# Side-chain replacements in a minibinder against a TfoX/Sxy family protein

The target was a TfoX/Sxy family protein from Stappia.

Target sequence: MTVGATLEWLSEQLEILGPLRIKRMFGGAGLFASDVMFALEIDGAAYFKVDDATRPDFEAAGSEPFIYRTKVRTVATSYWRVPDHLLDEPDELVEWGGRALAAARREAAAKPAKKRKRKSEE

Starting binder sequence: DSALESMMIDVEPFLKLFLKNVDKDEEQAREDYNYLFDKWEDTYDRLEAAKDRSALARELLVRAREVYRILMYYRKRLFGQ

Here is the predicted structure of the unmutated complex.
């Protein structure tokens, strides 16, 4: 399977949200609007960014987060599987993609301003 | 608060994905490192700012410091050698 093929398809479906870019990362791919990632592909499955405002919608649809397991605990990430029924519902898929982008933008807007900081390396 | 935990809960999984793939493509690993380090740094700064008012932030800082040690090892490997 070609890495990023799921996000390429998703990017075509979501192009009304604006210019989108796919970047290979972490053995999978990320889907970006400008510099903000809002979807992720891992092992061929696509995940949307979720925050507290959108989590109830994903839960109600029977989605689940990408799970990271350690010996000590299981951690639910902020990336939740795109519900399978959306693959046949293009208007609804756009709505859900828009929610993911809004969640990613809310997180990005909440970050403190970052100043260029030099260490001994540069 | 739940925002602080949400920020940290992506850092550790991205680190695990980074480690799983770091030996497969050196140029890609450098790009992945830069993304991961930027996310870690933003998260660390926010946790540091909250540490005096949040026991959760203090707990998450312990984990963030462990991630930092791993990131420094790979910084040397990917950029220092």
């Amino acid at each position: 399977m070609t890495v990023g093929a799921t996000l390429e398809w998703l990017s075509e479906q979501l192009e009304i949200l604006g210019p989108l870019r796919i970047k290979r990362m972490f053995g999978g791919a990320g889907l970006f609007a400008s510099d903000v990632m809002f979807a992720l592909e891992i092992d061929g499955a696509a995940y949307f960014k979720v925050d507290d405002a959108t989590r109830p919608d994903f839960e109600a649809a029977g989605s689940e987060p990408f799970i990271y397991r350690t010996k000590v605990r299981t951690v639910a990430t902020s990336y939740w599987r795109v519900p399978d029924h959306l693959l046949d519902e293009p208007d609804e898929l756009v709505e859900w993609g828009g929610r993911a982008l809004a969640a990613a933008r809310r997180e990005a807007a909440a970050k403190p301003a970052k100043k260029r900081k030099r260490k001994s390396e540069e | 608060d739940s925002a602080l935990e949400s920020m940290m809960i992506d850092v550790e999984p991205f680190l695990k994905l980074f480690l799983k793939n770091v030996d497969k493509d050196e140029e890609q690993a450098r790009e992945d490192y830069n993304y991961l380090f930027d996310k870690w740094e933003d998260t660390y700064d926010r946790l540091e700012a909250a540490k005096d008012r949040s026991a959760l932030a203090r707990e998450l800082l312990v984990r963030a410091r462990e991630v930092y040690r791993i990131l420094m090892y790979y910084r040397k490997r990917l950029f220092g050698q």

All structures and binding changes described here were computed, and none was checked by experiment.

## 1. Mutant Y33F

Y33F in the binder's second helix was a probable wash for predicted binding. Neither tyrosine nor phenylalanine made lasting contact with the target, so the hydroxyl apparently contributed nothing to recognition. The starting design remained the parent sequence.

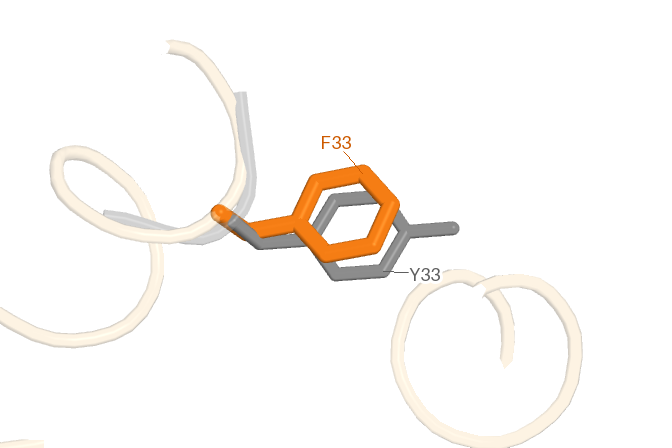
The Y33F site, with the old side chain gray and the new one orange; target residues, blue in the close-ups, are too distant to appear here. These views use one predicted model apiece and draw its polar contacts as dashes; the text goes by what most predictions agree on, which may be fewer bonds.

## 2. Mutant I9A

Once I9A was made, the predicted interaction was strengthened. In the binder's first helix, Ile9 had rested against target Val75 and Thr77, whereas alanine only grazed these and Ala76. The smaller side chain may have let the helix settle more comfortably. This mutant became the parent sequence.

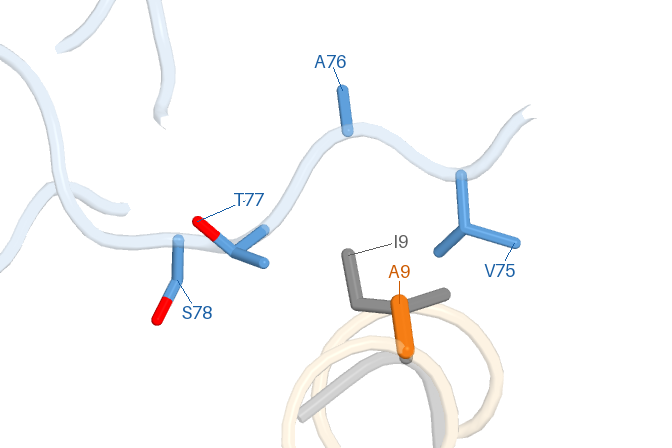
I9A beside target Val75, Ala76, Thr77 and Ser78.

## 3. Mutant E12D

The shortening replacement E12D weakened predicted binding and was dropped. Binder Glu12 had lain against target Tyr68 and formed a salt bridge with Arg73. Aspartate kept the Tyr68 contact but lost the bridge, presumably for lack of reach. Binder Glu5 paired with Arg73 instead, without rescuing the mutant.

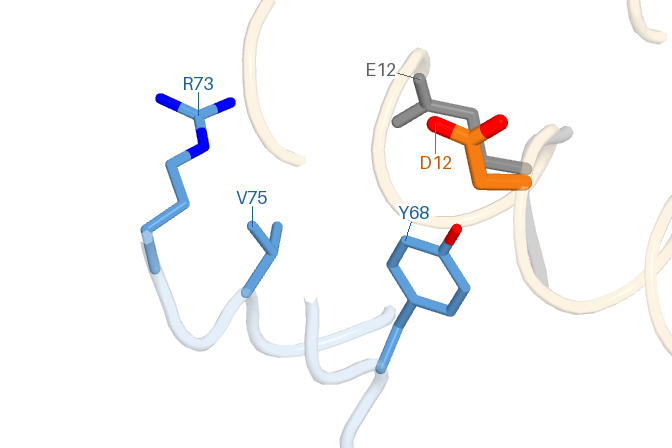
E12D with target Tyr68, Arg73 and Val75.

## 4. Mutant Y35N

Y35N brought a probable, and large, impairment of binding. From the second helix, Tyr35 had covered a hydrophobic patch formed by target Met25, Phe26, Phe32 and Met37. Small, polar asparagine reached only Met25, likely leaving the patch poorly buried. Tyrosine was retained.

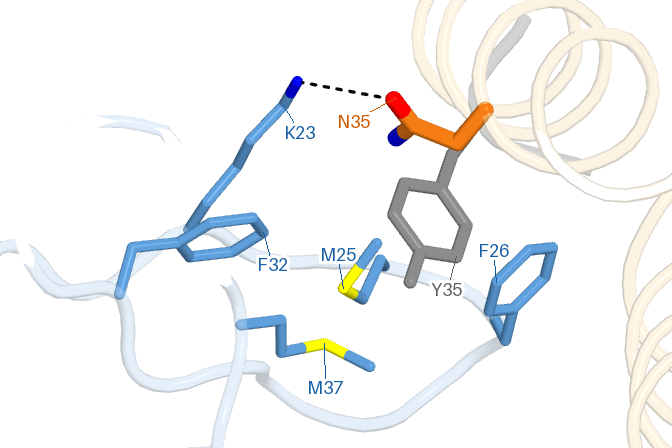
Y35N with target Lys23, Met25, Phe26, Phe32 and Met37.

## 5. Mutant K39P

With K39P in place, the modelled interaction was severely undermined. Binder Lys39 had formed a salt bridge with target Glu107 while lying near the like-charged Lys49; proline engaged neither. Contacts from binder Tyr35 to target Met37 and from Leu36 to target Phe26 also vanished, suggesting that proline, which lacks a backbone amide hydrogen, distorted the second helix. The mutant was discarded.

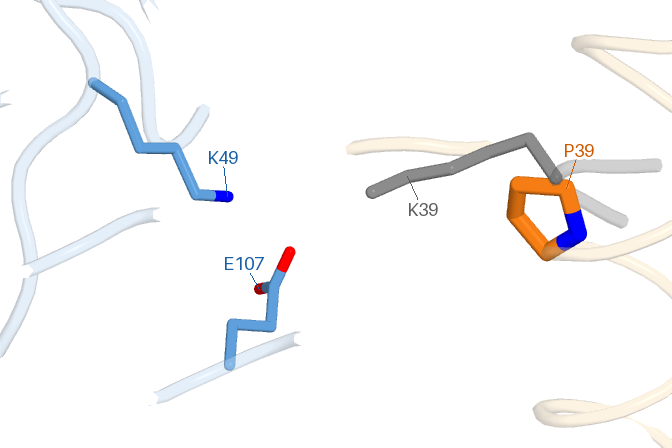
K39P near target Lys49 and Glu107.

## 6. Mutant D10N

The charge-removing replacement D10N lowered predicted affinity. Asp10, in the first helix, had formed a salt bridge with target Lys49 and hydrogen bonds to the backbone and side chain of Ser78. Asparagine kept only the side-chain bond. These losses apparently outweighed any relief of repulsion from target Glu107, and aspartate stayed.

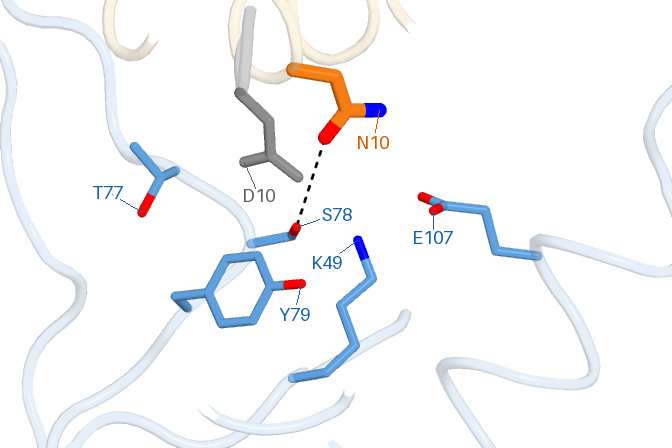
D10N among target Lys49, Thr77, Ser78, Tyr79 and Glu107.

## 7. Mutant Q28K

For Q28K, the prediction was a probable impairment. Gln28, in the second helix, had leaned on target Arg24 and hydrogen-bonded to its backbone. Lysine lost the bond and scarcely met the arginine, whose positive charge may have repelled it. The parent sequence was unchanged.

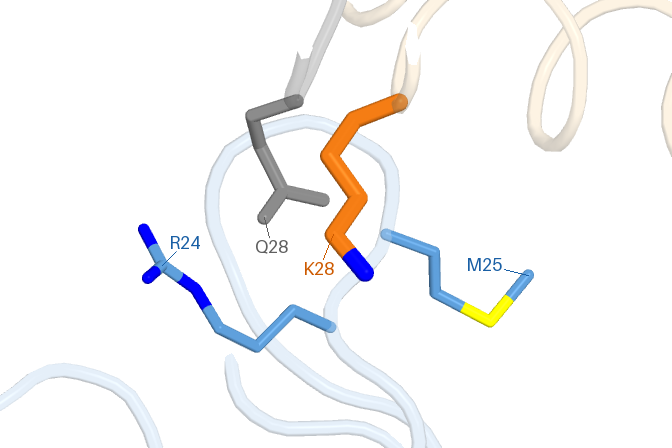
Q28K beside target Arg24 and Met25.

## 8. Mutant K39F

After K39F, the computed interaction was stronger. Phenylalanine merely brushed target Glu107, giving up the salt bridge but also removing a positive charge near target Lys49. Proline had removed that charge too, so the benefit may have depended on easing repulsion while preserving the helix. This mutant became the parent sequence.

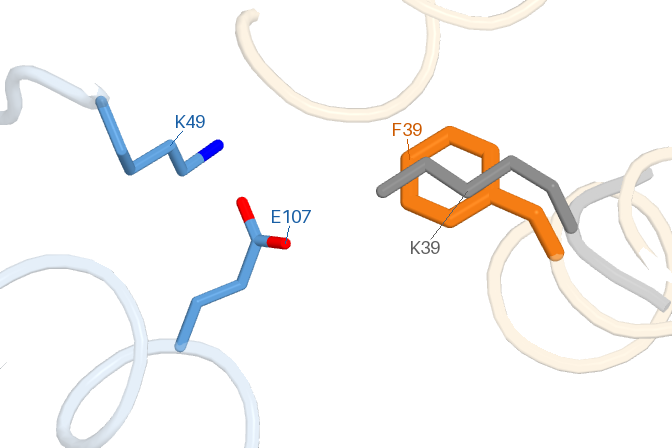
K39F near target Lys49 and Glu107.

## 9. Mutant E12D, on the new parent sequence

The repeated replacement E12D weakened predicted binding again. This time aspartate held neither target Tyr68 nor Arg73, supporting the inference that the site needed glutamate's length. A new salt bridge between binder Glu41 and target Lys114 did not compensate, and the mutant was set aside.

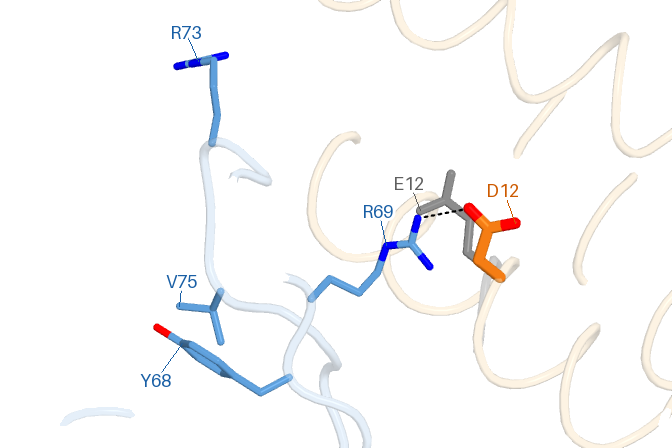
E12D with target Tyr68, Arg69, Arg73 and Val75.

## 10. Mutant Y35L

Y35L was a probable setback for binding and was not kept. Leucine preserved the contacts with target Met25 and Phe26 but missed Phe32 and Met37. The predicted loss was milder than with asparagine, suggesting that hydrophobicity helped but could not replace the span of a ring.

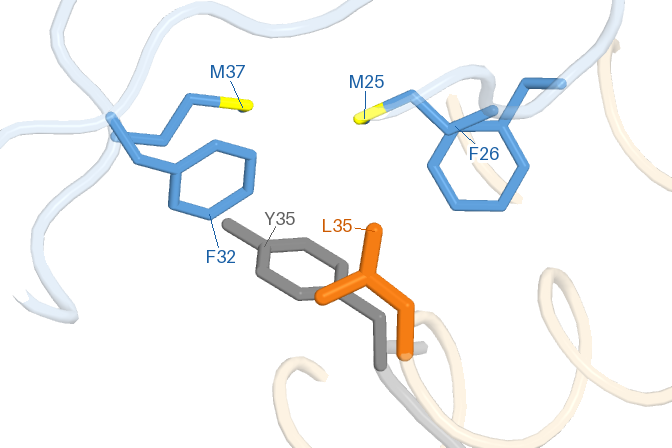
Y35L facing target Met25, Phe26, Phe32 and Met37.

## 11. Mutant Y35F

Once Y35F was made, the predicted interaction stayed about as in the parent sequence. Phenylalanine covered target Met25, Phe26, Phe32 and Met37 as tyrosine had. The ring therefore seemed to do the work, with the hydroxyl dispensable. Tyr35 was left in place.

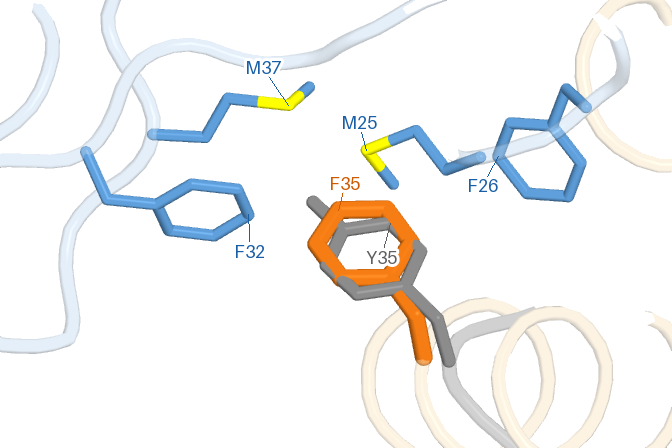
Y35F facing target Met25, Phe26, Phe32 and Met37.

## 12. Mutant E12L

The nonpolar replacement E12L reduced predicted affinity. Leucine lost both the contact with target Tyr68 and the Arg73 salt bridge, and only skimmed Val75. Together with the aspartate mutants, this suggested a need for both reach and negative charge. Glu12 was retained.

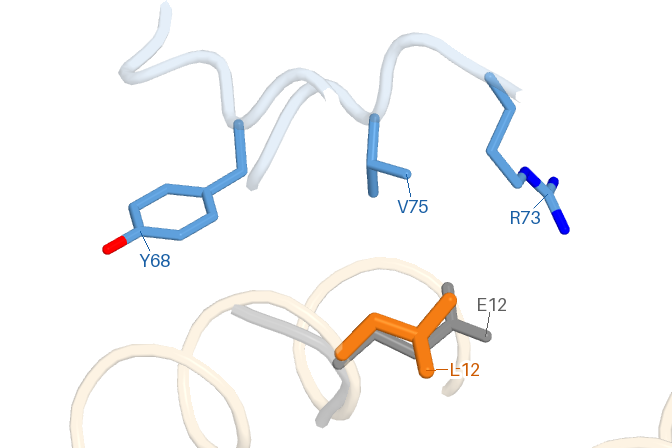
E12L with target Tyr68, Arg73 and Val75.

## 13. Mutant P13W

P13W was a probable improvement in binding. Pro13, in the first helix, had touched target Tyr68 and Thr77. Tryptophan kept these contacts and extended to Leu40, Ile42, Tyr47, Phe66 and Tyr79, while binder Leu17 gained contact with target Ile42. The indole apparently filled a hydrophobic, aromatic-rich pocket, and removing proline may also have steadied the helix. This mutant became the parent sequence.

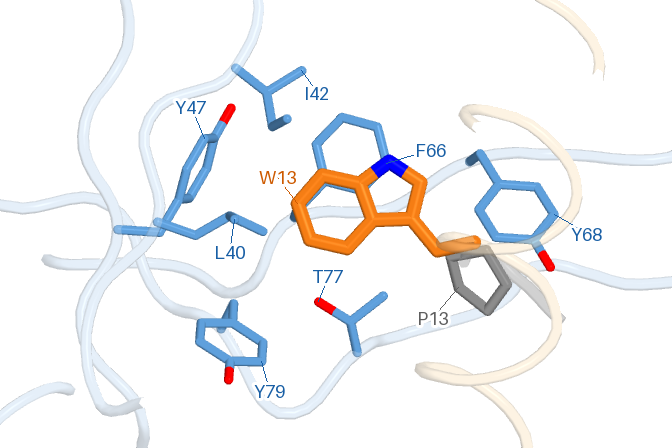
P13W among target Leu40, Ile42, Tyr47, Phe66, Tyr68, Thr77 and Tyr79.

## 14. Mutant K20N

With K20N, the modelled binding strength was essentially preserved. Lys20, in the first helix, had formed a salt bridge with target Asp43, whereas asparagine found no lasting partner. The bridge seemed to be worth little, as is common where water competes for charges. The replacement was not adopted.

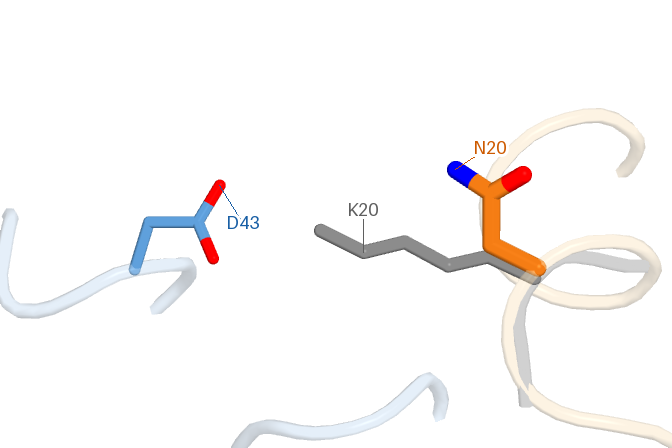
K20N near target Asp43.

## 15. Mutant F14I

The aliphatic replacement F14I weakened predicted binding. Binder Phe14 had contacted target Phe26 and Tyr79, but isoleucine reached only Phe26, and neighboring Trp13 lost its contact with target Tyr47. The ring may have both bridged the target's aromatics and helped seat the tryptophan. Phenylalanine stayed.

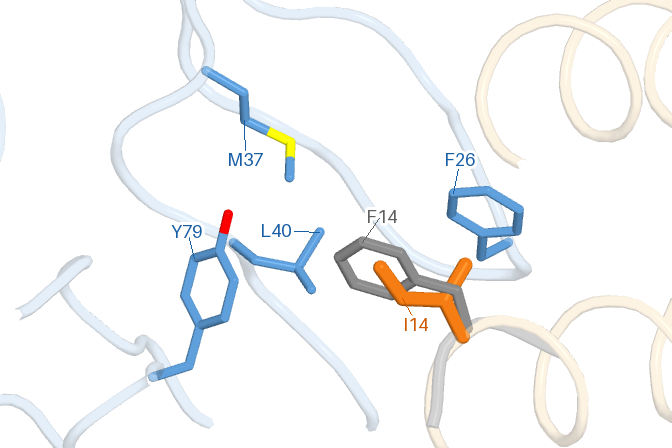
F14I with target Phe26, Met37, Leu40 and Tyr79.

## 16. Mutant M7K

M7K made probably no real difference to binding. Met7, in the first helix, had lain against target Glu107, and lysine added a salt bridge to it. Possibly offsetting this, binder Asp42 came near the like-charged Glu107, Ser2 lost its hydrogen bond to target Asp52, and Phe14 parted from target Tyr79. The parent sequence stood.

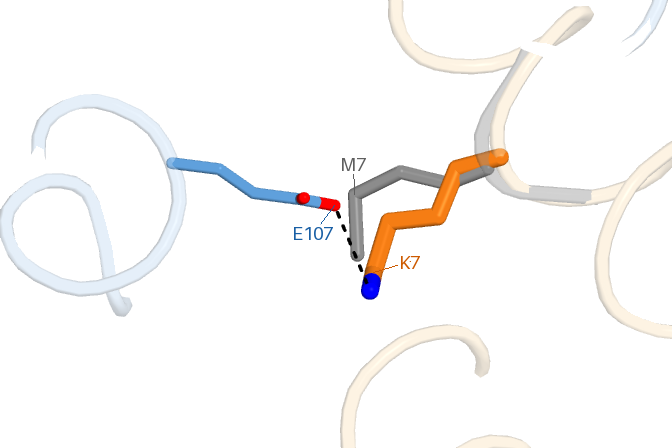
M7K beside target Glu107.

## 17. Mutant M7Q

Once M7Q was made, the predicted interaction remained much as before. Glutamine made only glancing contact with target Glu107. With nonpolar, charged and neutral polar side chains faring alike, position 7 appeared tolerant. Methionine was kept.

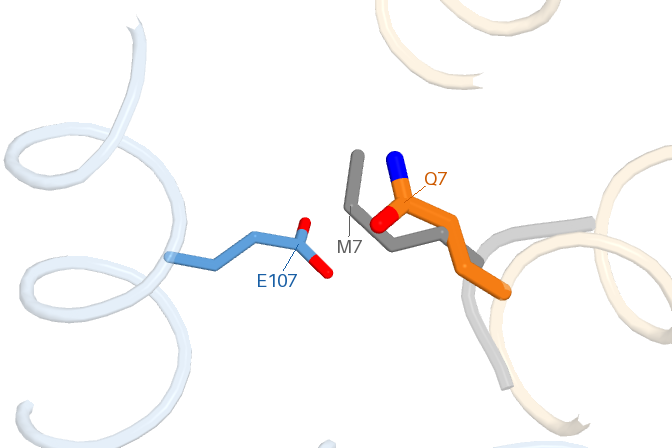
M7Q beside target Glu107.

## What the target favored

The best design carried I9A, P13W and K39F. It was predicted to bind far better than the starting design, and its interface was modelled with confidence.

Final binder sequence: DSALESMMADVEWFLKLFLKNVDKDEEQAREDYNYLFDFWEDTYDRLEAAKDRSALARELLVRAREVYRILMYYRKRLFGQ

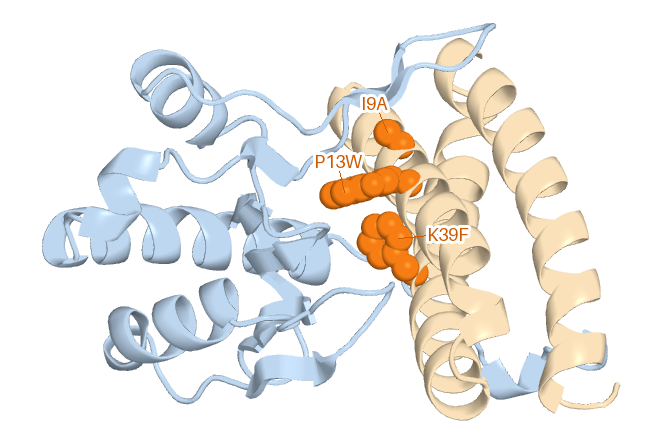
The final complex, with the target pale blue, the binder pale orange and the side chains that differ from the start as orange spheres.

The predictions favored aromatic rings at the binder's hydrophobic core of contacts: tryptophan at 13 in the pocket around target Tyr47 and Phe66, phenylalanine at 14 against Phe26 and Tyr79, and tyrosine or phenylalanine at 35 across Met25, Phe26, Phe32 and Met37. Binder Leu17, Phe18 and Leu36 also met target Phe26, although they were never varied.

Among polar residues, the predictions favored binder Asp10 for target Lys49 and Ser78, and Gln28 for the Arg24 backbone. Glu12 was also preferred, though in the final model it kept only its contact with target Tyr68. Alanine suited position 9 better than isoleucine, and phenylalanine suited 39 better than lysine, despite making little contact. Positions 7, 20 and 33 tolerated the replacements tried.

The changes to avoid, according to the predictions, were above all proline at 39 and a small polar residue at 35, followed by aliphatic side chains at 14 or 35, loss of charge at 10, a shorter or nonpolar residue at 12, and lysine at 28.